# Side-chain replacements in an antibody Fv against a helix-turn-helix regulator

A lone tryptophan lay amid the site studied here, on an alanine-rich helix of a helix-turn-helix transcriptional regulator from Hyphomicrobiales. Charged residues bordered the alanines, and a loop bearing glycine, phenylalanine and proline ran alongside.

Target sequence: MPANDNRARLMSVNDVVREIGLSRAELFKRRAAGTFPAAVPLGDRRIAFIRTEVDAWIDARIAARDLRSAA

Starting antibody Fv: VH: EVQLVQSGAEVKKPGSSVKVSCKASGGTSSSLDVSWVRQAPGQGLEWMGVISTSKDYINYAQKFQGRVTITADESTSTAYMELSSLRSEDTAVYYCARVYSSINIIVYWGQGTLVTVSS VL: NFMLTQPHSVSESPGKTVTISCTRSSGSIGYAGPQWYQQRPGSAPTTVIYESDERFSGVPDRFSGSIDSSSNSASLTISGLKTEDEADYYCQSLDLSTRRAVFGGGTKLTVL

Backbone model:
């Protein structure tokens, strides 16, 4: 199988939608509200996200769910 | 319910090291996820670092990188924080705190360990 | 990479409402967290609010948290103030890029 360098550092919008399960619309709603990691502009109106920041954001969402369930 | 019990107060000379223990009991989690936070007299809280045994993860505040070592022993449910090359400004109460993974949501705090560094 | 700025002190009378602010200098306050901790004199801190507005178990509902994206700030609001609420309050946020925690400088609440 070929190496996937995009998965090593940057995530496309499609990568984020696939991996975290947010719709594209919800992702952009969160971006406008400042409740999702900042985008990295790639030029020509394209954007990406830093994988390690998205991972941390996901871990925070899981933590909040788990703490609510324990309560 | 989770309880965190820390080792007792210590008096240290400049240039030495201190190792504070933090034993977790109660609770149902198999992982040992502990953050260390210190508080100098009359000052605020200062994050030092975190260990997560389930994620095989350790992270340190930049200020303490190179002087702090955080370890954990899952078999005894005990975390440790060692701070080397002590200075008088390291005099503080050192807290361990149970966190959710590596994202530092603190859910339980230990009682604190006073470390006094004096000549 | 960022600072959390809190007022050094606030005061208010029993039965009234106080709000403690926490402003993040760079990056959005709403990325993850923030958390709020209470520390009574001579005691270890305790957790009050996590993930901006969730009360930790056992925390009275007169404690609430909120975020204001326009000012890039979080607020801890305490209504029906009681003398036992007199404490230091710390906000905490996460640097997503490094996963390092950052505490605010703390706010001393006096209940007169």
């Amino acid at each position: 199988m070929p190496a996937n360098d995009n998965r090593a550092r940057l995530m496309s919008v499609n990568d984020v939608v696939r991996e975290i399960g947010l719709s594209r619309a919800e992702l952009f709603k969160r971006r406008a509200a400042g409740t999702f990691p900042a985008a990295v502009p790639l030029g020509d109106r394209r954007i990406a996200f830093i994988r390690t920041e998205v991972d941390a954001w996901i871990d925070a969402r899981i933590a909040a769910r788990d703490l609510r369930s324990a309560a | 319910e989770v309880q965190l019990v820390q080792s007792g107060a210590e008096v240290k000379k400049p240039g030495s090291s201190v190792k504070v223990s933090c034993k977790a009991s109660g609770g149902t989690s198999s992982s040992l996820d502990v953050s260390w936070v210190r508080q100098a007299p009359g000052q605020g809280l200062e994050w030092m670092g975190v260990i997560s045994t389930s994620k095989d993860y350790i992270n340190y505040a930049q200020k303490f990188q190179g002087r702090v070592t955080i370890t954990a022993d899952e078999s005894t449910s005990t975390a440790y924080m060692e701070l080397s090359s002590l200075r008088s400004e390291d005099t503080a109460v050192y807290y361990c705190a149970r966190v959710y993974s590596s994202i530092n949501i603190i859910v339980y705090w230990g009682q604190g360990t006073l470390v006094t560094v004096s000549s | 990479n960022f600072m959390l700025t809190q007022p050094h002190s606030v005061s208010e009378s029993p039965g009234k409402t106080v709000t403690i602010s926490c402003t993040r200098s760079s990056g959005s306050i709403g990325y993850a967290g923030p958390q709020w901790y209470q520390q009574r004199p001579g005691s270890a801190p305790t957790t009050v609010i996590y993930e901006s507005d969730e009360r930790f178990s056992g925390v009275p509902d007169r404690f609430s948290g909120s975020i204001d994206s326009s000012s890039n700030s979080a607020s801890l609001t305490i209504s029906g103030l009681k003398t036992e609420d007199e404490a230091d309050y710390y906000c905490q946020s996460l640097d997503l890029s490094t996963r390092r925690a950052v505490f605010g400088g703390g706010t001393k609440l006096t209940v007169l």

All structures and binding effects described here were computed, and none was measured. Binder residues carry the prefix HC (heavy chain) or LC (light chain), whereas target residues carry none. Numbering runs sequentially along each chain and follows no antibody scheme. Each round modified the best design so far, called the reference, and was judged against it.

## 1. LC Tyr31→Ile

The replacement LC Tyr31→Ile, in CDR-L1, was predicted to improve binding. The tyrosine had rested against Gly34, Phe36 and Pro37 in the target's loop. Isoleucine still touched Phe36 and Pro37, while its backbone formed hydrogen bonds with the Gly34 backbone and with Trp57. Elsewhere, LC Leu96 reached Trp57 and LC Tyr50 reached Arg68, although LC Ser97 left Glu53. A smaller side chain probably let the main chain approach more closely, and the variant became the reference.

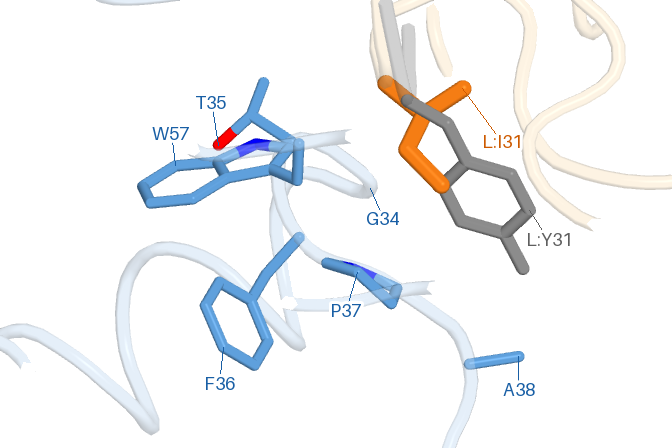
LC Tyr31→Ile beside Gly34, Phe36, Pro37 and Trp57, with the old side chain gray, the new one orange and target residues blue. Each close-up shows one of several predicted models, with close polar atoms joined by dashes; the text follows the consensus of the predictions, so the two can differ.

## 2. HC Ile105→Leu and LC Glu54→Tyr

Together, HC Ile105→Leu in CDR-H3 and LC Glu54→Tyr in CDR-L2 were predicted to destabilize the complex. Leucine retained the contact with Ala63 and added Leu67, but tyrosine merely lay against Arg68, where glutamate had formed a salt bridge. HC Tyr100 also lost Ala70. The missing charge pair was a plausible cause, though this round could not separate the replacements. Neither was kept.

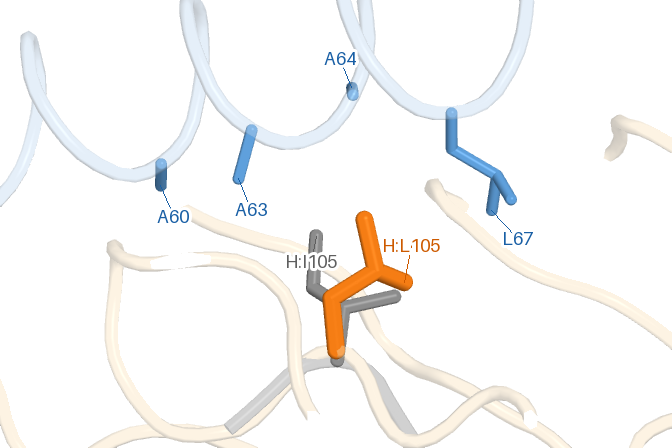
HC Ile105→Leu with Ala60, Ala63, Ala64 and Leu67.

## 3. HC Ile103→Arg

For HC Ile103→Arg, in CDR-H3, the predicted effect was strongly negative. Isoleucine had covered Asp59 and Ala60 on the helix. The variant could not be placed reliably on the target, so its contacts were unknown. Despite the nearby aspartate, a long, charged side chain may have been hard to accommodate on this shallow surface. Isoleucine stayed.

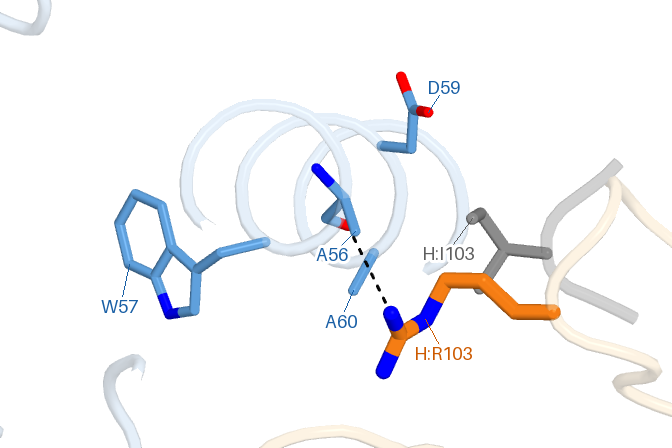
HC Ile103→Arg with Ala56, Trp57, Asp59 and Ala60.

## 4. HC Tyr100→Val

HC Tyr100→Val, also in CDR-H3, was predicted to be neutral and was not adopted. The ring had spanned Ala63, Asp66, Leu67 and Ala70, whereas valine reached only Ala63 and Leu67. That nonpolar patch seemed to supply most of what this position contributed.

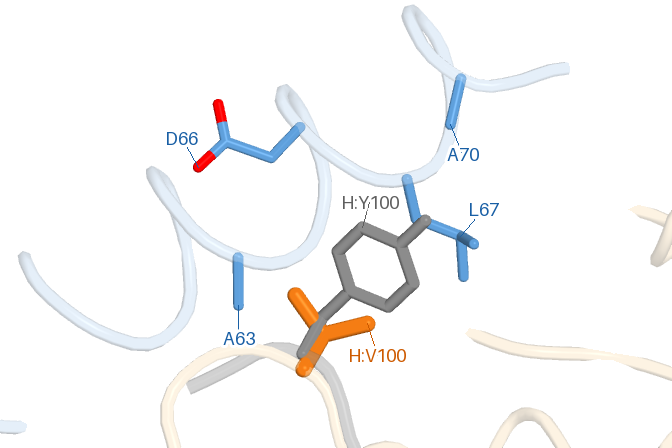
HC Tyr100→Val with Ala63, Asp66, Leu67 and Ala70.

## 5. LC Tyr50→Asp

The framework replacement LC Tyr50→Asp was predicted to be highly deleterious. Tyrosine had leaned on Leu67 and Arg68, and with aspartate no dependable arrangement of the complex emerged. A short carboxylate presumably could not stand in for a broad ring against leucine, even with an arginine close by. The reference was unchanged.

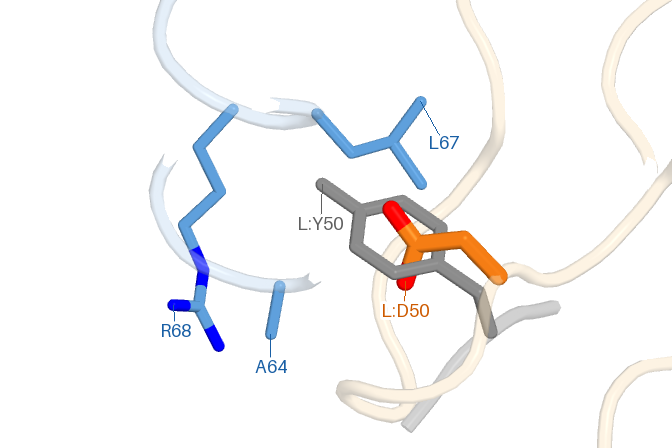
LC Tyr50→Asp with Ala64, Leu67 and Arg68.

## 6. LC Arg99→Tyr

In CDR-L3, LC Arg99→Tyr was predicted to impair binding severely. Arginine had touched Ala56 and formed a salt bridge with Asp59. Tyrosine stayed on Ala56 and exchanged the bridge for hydrogen bonds to the backbone of Thr52 and Ala56. Meanwhile, LC Ile31 lost its hydrogen bonds to Gly34 and Trp57, and HC Tyr100 lost Ala70. The penalty may therefore have arisen partly from disturbance of CDR-L1 in this background. The variant was set aside.

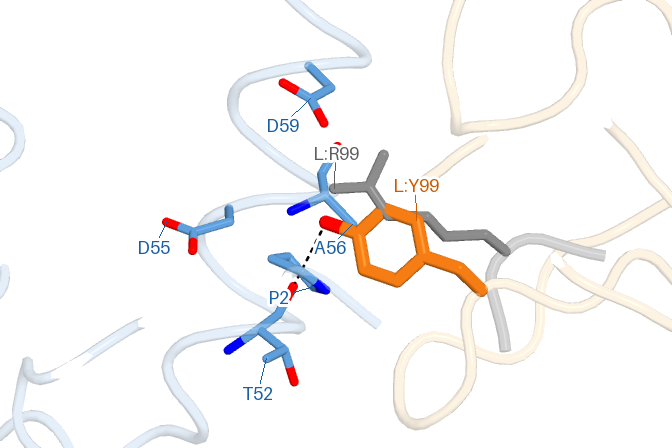
LC Arg99→Tyr with Thr52, Asp55, Ala56 and Asp59.

## 7. HC Ile103→Leu

HC Ile103→Leu was predicted to be harmful and was discarded. Both isomers lay against Asp59 and Ala60, so the contacts did not explain the difference. Taken with round 3, the result suggested that the β-branched shape of isoleucine mattered as well as its hydrophobicity.

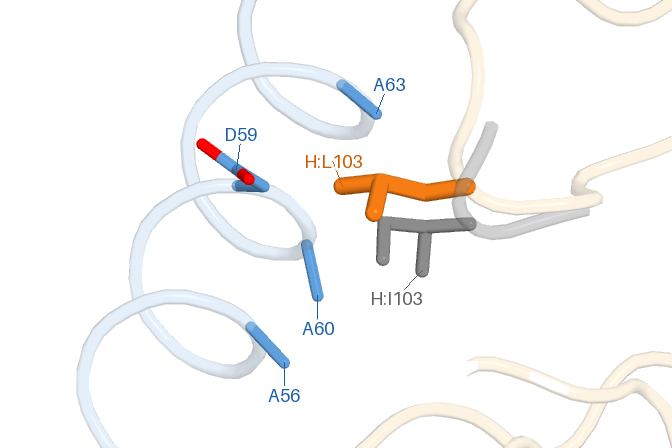
HC Ile103→Leu with Ala56, Asp59, Ala60 and Ala63.

## 8. LC Ala32→Met

LC Ala32→Met, in CDR-L1, was predicted to stabilize the complex. Alanine had only grazed Ala60 and Arg61, but methionine extended across Ala56, Trp57 and Ala60. Its flexible, nonpolar side chain probably filled space left open by the small helix residues. HC Tyr100 gained a hydrogen bond to Asp66 while leaving Ala70, LC Tyr50 traded packing against Arg68 for a hydrogen bond to its backbone, and LC Glu51 left Ala64. The methionine was carried forward.

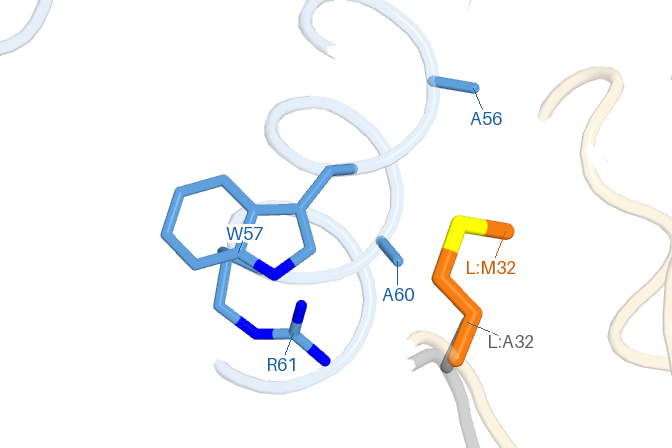
LC Ala32→Met with Ala56, Trp57, Ala60 and Arg61.

## 9. LC Ser28→Asp

The predicted effect of LC Ser28→Asp, in CDR-L1, was negligible. Aspartate remained against Gly34 but lacked serine's hydrogen bond to that backbone, while LC Ile31 picked up Thr35 and LC Glu54 settled against Arg68. Either the bond mattered little or these gains offset its loss. Serine was retained.

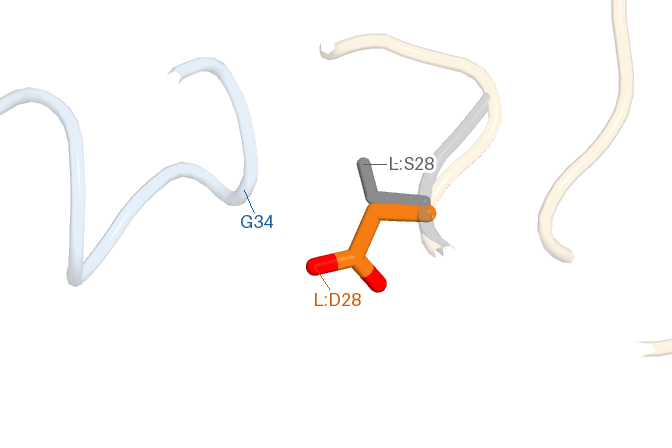
LC Ser28→Asp beside Gly34.

## 10. LC Arg99→Leu

LC Arg99→Leu was predicted to be harmless, though it offered no gain and was not kept. Leucine gave up the salt bridge with Asp59 and scarcely reached Ala56. The bridge thus appeared dispensable here, making its loss an unlikely sole explanation for round 6.

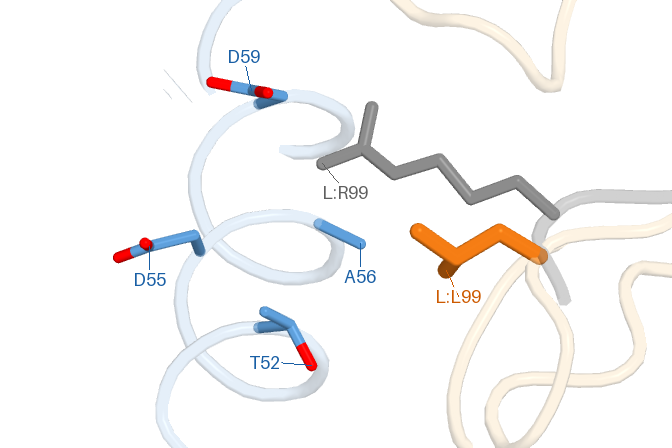
LC Arg99→Leu with Thr52, Asp55, Ala56 and Asp59.

## 11. LC Ile31→Val and LC Arg99→Tyr

The combination of LC Ile31→Val and LC Arg99→Tyr was predicted to be beneficial and became the reference. Valine preserved the contacts with Phe36 and Pro37 and restored the main-chain hydrogen bond to Gly34, which isoleucine had by then lost. Tyrosine again gave up the Asp59 salt bridge, lying against Thr52 and Ala56 and hydrogen bonding to their backbones. HC Tyr57 also met Met1.

The same tyrosine had been costly in round 6, when the Gly34 bond broke. The smaller valine, the methionine now at LC position 32, or both may have allowed the light-chain loops to engage together. Valine was never tried alone, so neither replacement could take the credit.

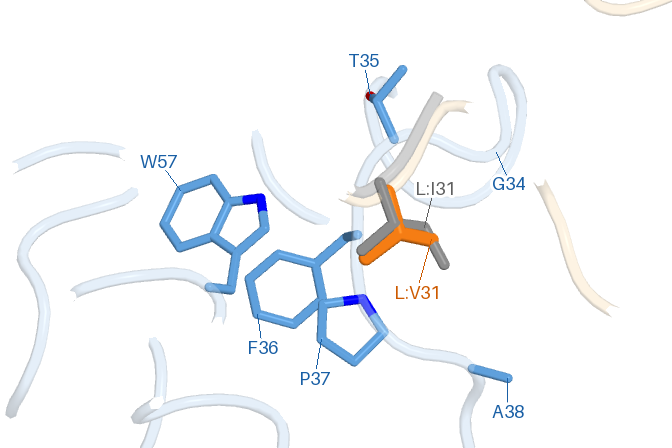
LC Ile31→Val with Gly34, Phe36, Pro37 and Trp57.

## 12. HC Asn104→Thr

HC Asn104→Thr, in CDR-H3, was predicted to impair binding. Neither residue made lasting contact with the target, yet the adjacent HC Ile103 lost Ala56, Asp59 and Ala60, while HC Ile105 gained Leu67. Asparagine, which was retained, may have supported a loop conformation that held HC Ile103 on the helix.

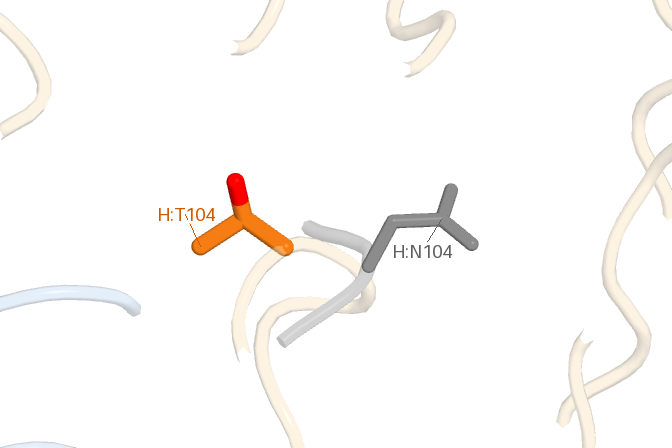
HC Asn104→Thr, with no target residue near enough to be drawn.

## 13. HC Ile105→Leu

On its own, HC Ile105→Leu was predicted to be neutral. Isoleucine had only brushed Ala63 and Leu67; leucine sat more fully on Leu67, and LC Val31 gained Thr35. The replacement was not adopted, but it pointed to LC Glu54→Tyr as the likelier liability in round 2, although the reference had since changed.

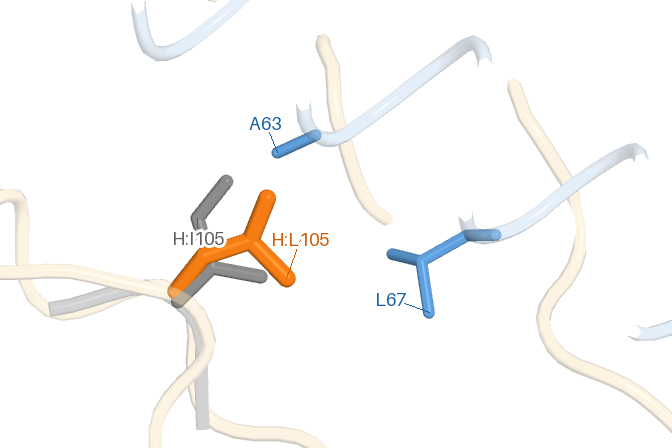
HC Ile105→Leu with Ala63 and Leu67.

## 14. LC Gly30→Arg and LC Leu94→Arg

Pairing LC Gly30→Arg in CDR-L1 with LC Leu94→Arg in CDR-L3 was predicted to destabilize the complex greatly. Glycine had skimmed Gly34 and Thr35, and its successor rested on Thr35. The other arginine found no stable partner where leucine had lightly touched Ala56. LC Val31 lost its Gly34 hydrogen bond, HC Ile103 left Ala56, and HC Tyr57 left Met1. Added bulk and charge, or the loss of glycine's flexibility, may have displaced the loops. The effects could not be separated, and both replacements were dropped.

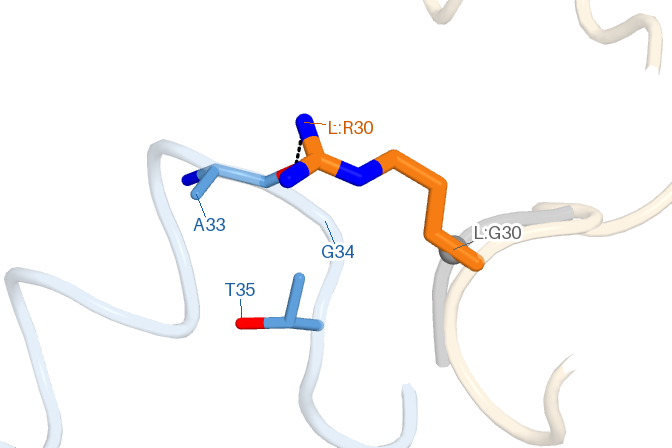
LC Gly30→Arg with Ala33, Gly34 and Thr35.

## 15. HC Val99→Gln and LC Pro34→Val

With HC Val99→Gln in CDR-H3 and LC Pro34→Val in CDR-L1, predicted binding was essentially unchanged. Neither position engaged the target consistently, before or after. LC Val31 gained Thr35 and LC Glu51 gained Ala64, while LC Met32 lost Ala60, shifts that may have balanced out. The reference stood.

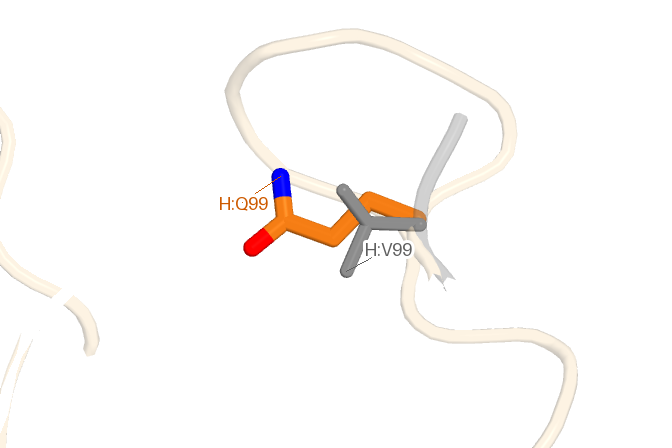
HC Val99→Gln, with no target residue within drawing range.

## What the predictions favored

The best design came from round 11 and was predicted to bind far better than the starting Fv. It carried LC Tyr31→Val, LC Ala32→Met and LC Arg99→Tyr, and its interface was modelled with confidence.

Final sequence: VH: EVQLVQSGAEVKKPGSSVKVSCKASGGTSSSLDVSWVRQAPGQGLEWMGVISTSKDYINYAQKFQGRVTITADESTSTAYMELSSLRSEDTAVYYCARVYSSINIIVYWGQGTLVTVSS VL: NFMLTQPHSVSESPGKTVTISCTRSSGSIGVMGPQWYQQRPGSAPTTVIYESDERFSGVPDRFSGSIDSSSNSASLTISGLKTEDEADYYCQSLDLSTYRAVFGGGTKLTVL

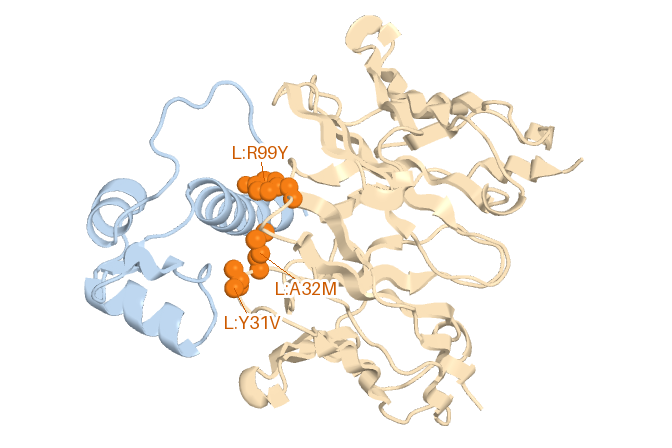
The whole final complex, with the target pale blue, the binder pale orange and side chains that differ from the start as orange spheres.

At the target's loop, the predictions favored a compact, branched residue at LC position 31, covering Phe36 and Pro37 while its backbone bonded to Gly34. Along the helix, they favored nonpolar side chains of suitable shape: LC Met32 and HC Ile103 over Ala56 and Ala60, with HC Asn104 as apparent support, and the LC Tyr50 ring against Leu67. HC position 100 accepted either tyrosine or valine. LC Tyr99, bonding to the backbone of Thr52 and Ala56, was favored only in the company of LC Val31 and LC Met32.

Around this core, HC Lys55, LC Glu51 and LC Glu54 paired with Asp59, Arg61 and Arg68, respectively, although none was tested in isolation. The predictions argued against arginine or even leucine at HC position 103, aspartate at LC position 50, and arginines introduced together at LC positions 30 and 94. More generally, they favored a close nonpolar fit over new charge, and disfavored replacements that pulled neighboring residues away from the target.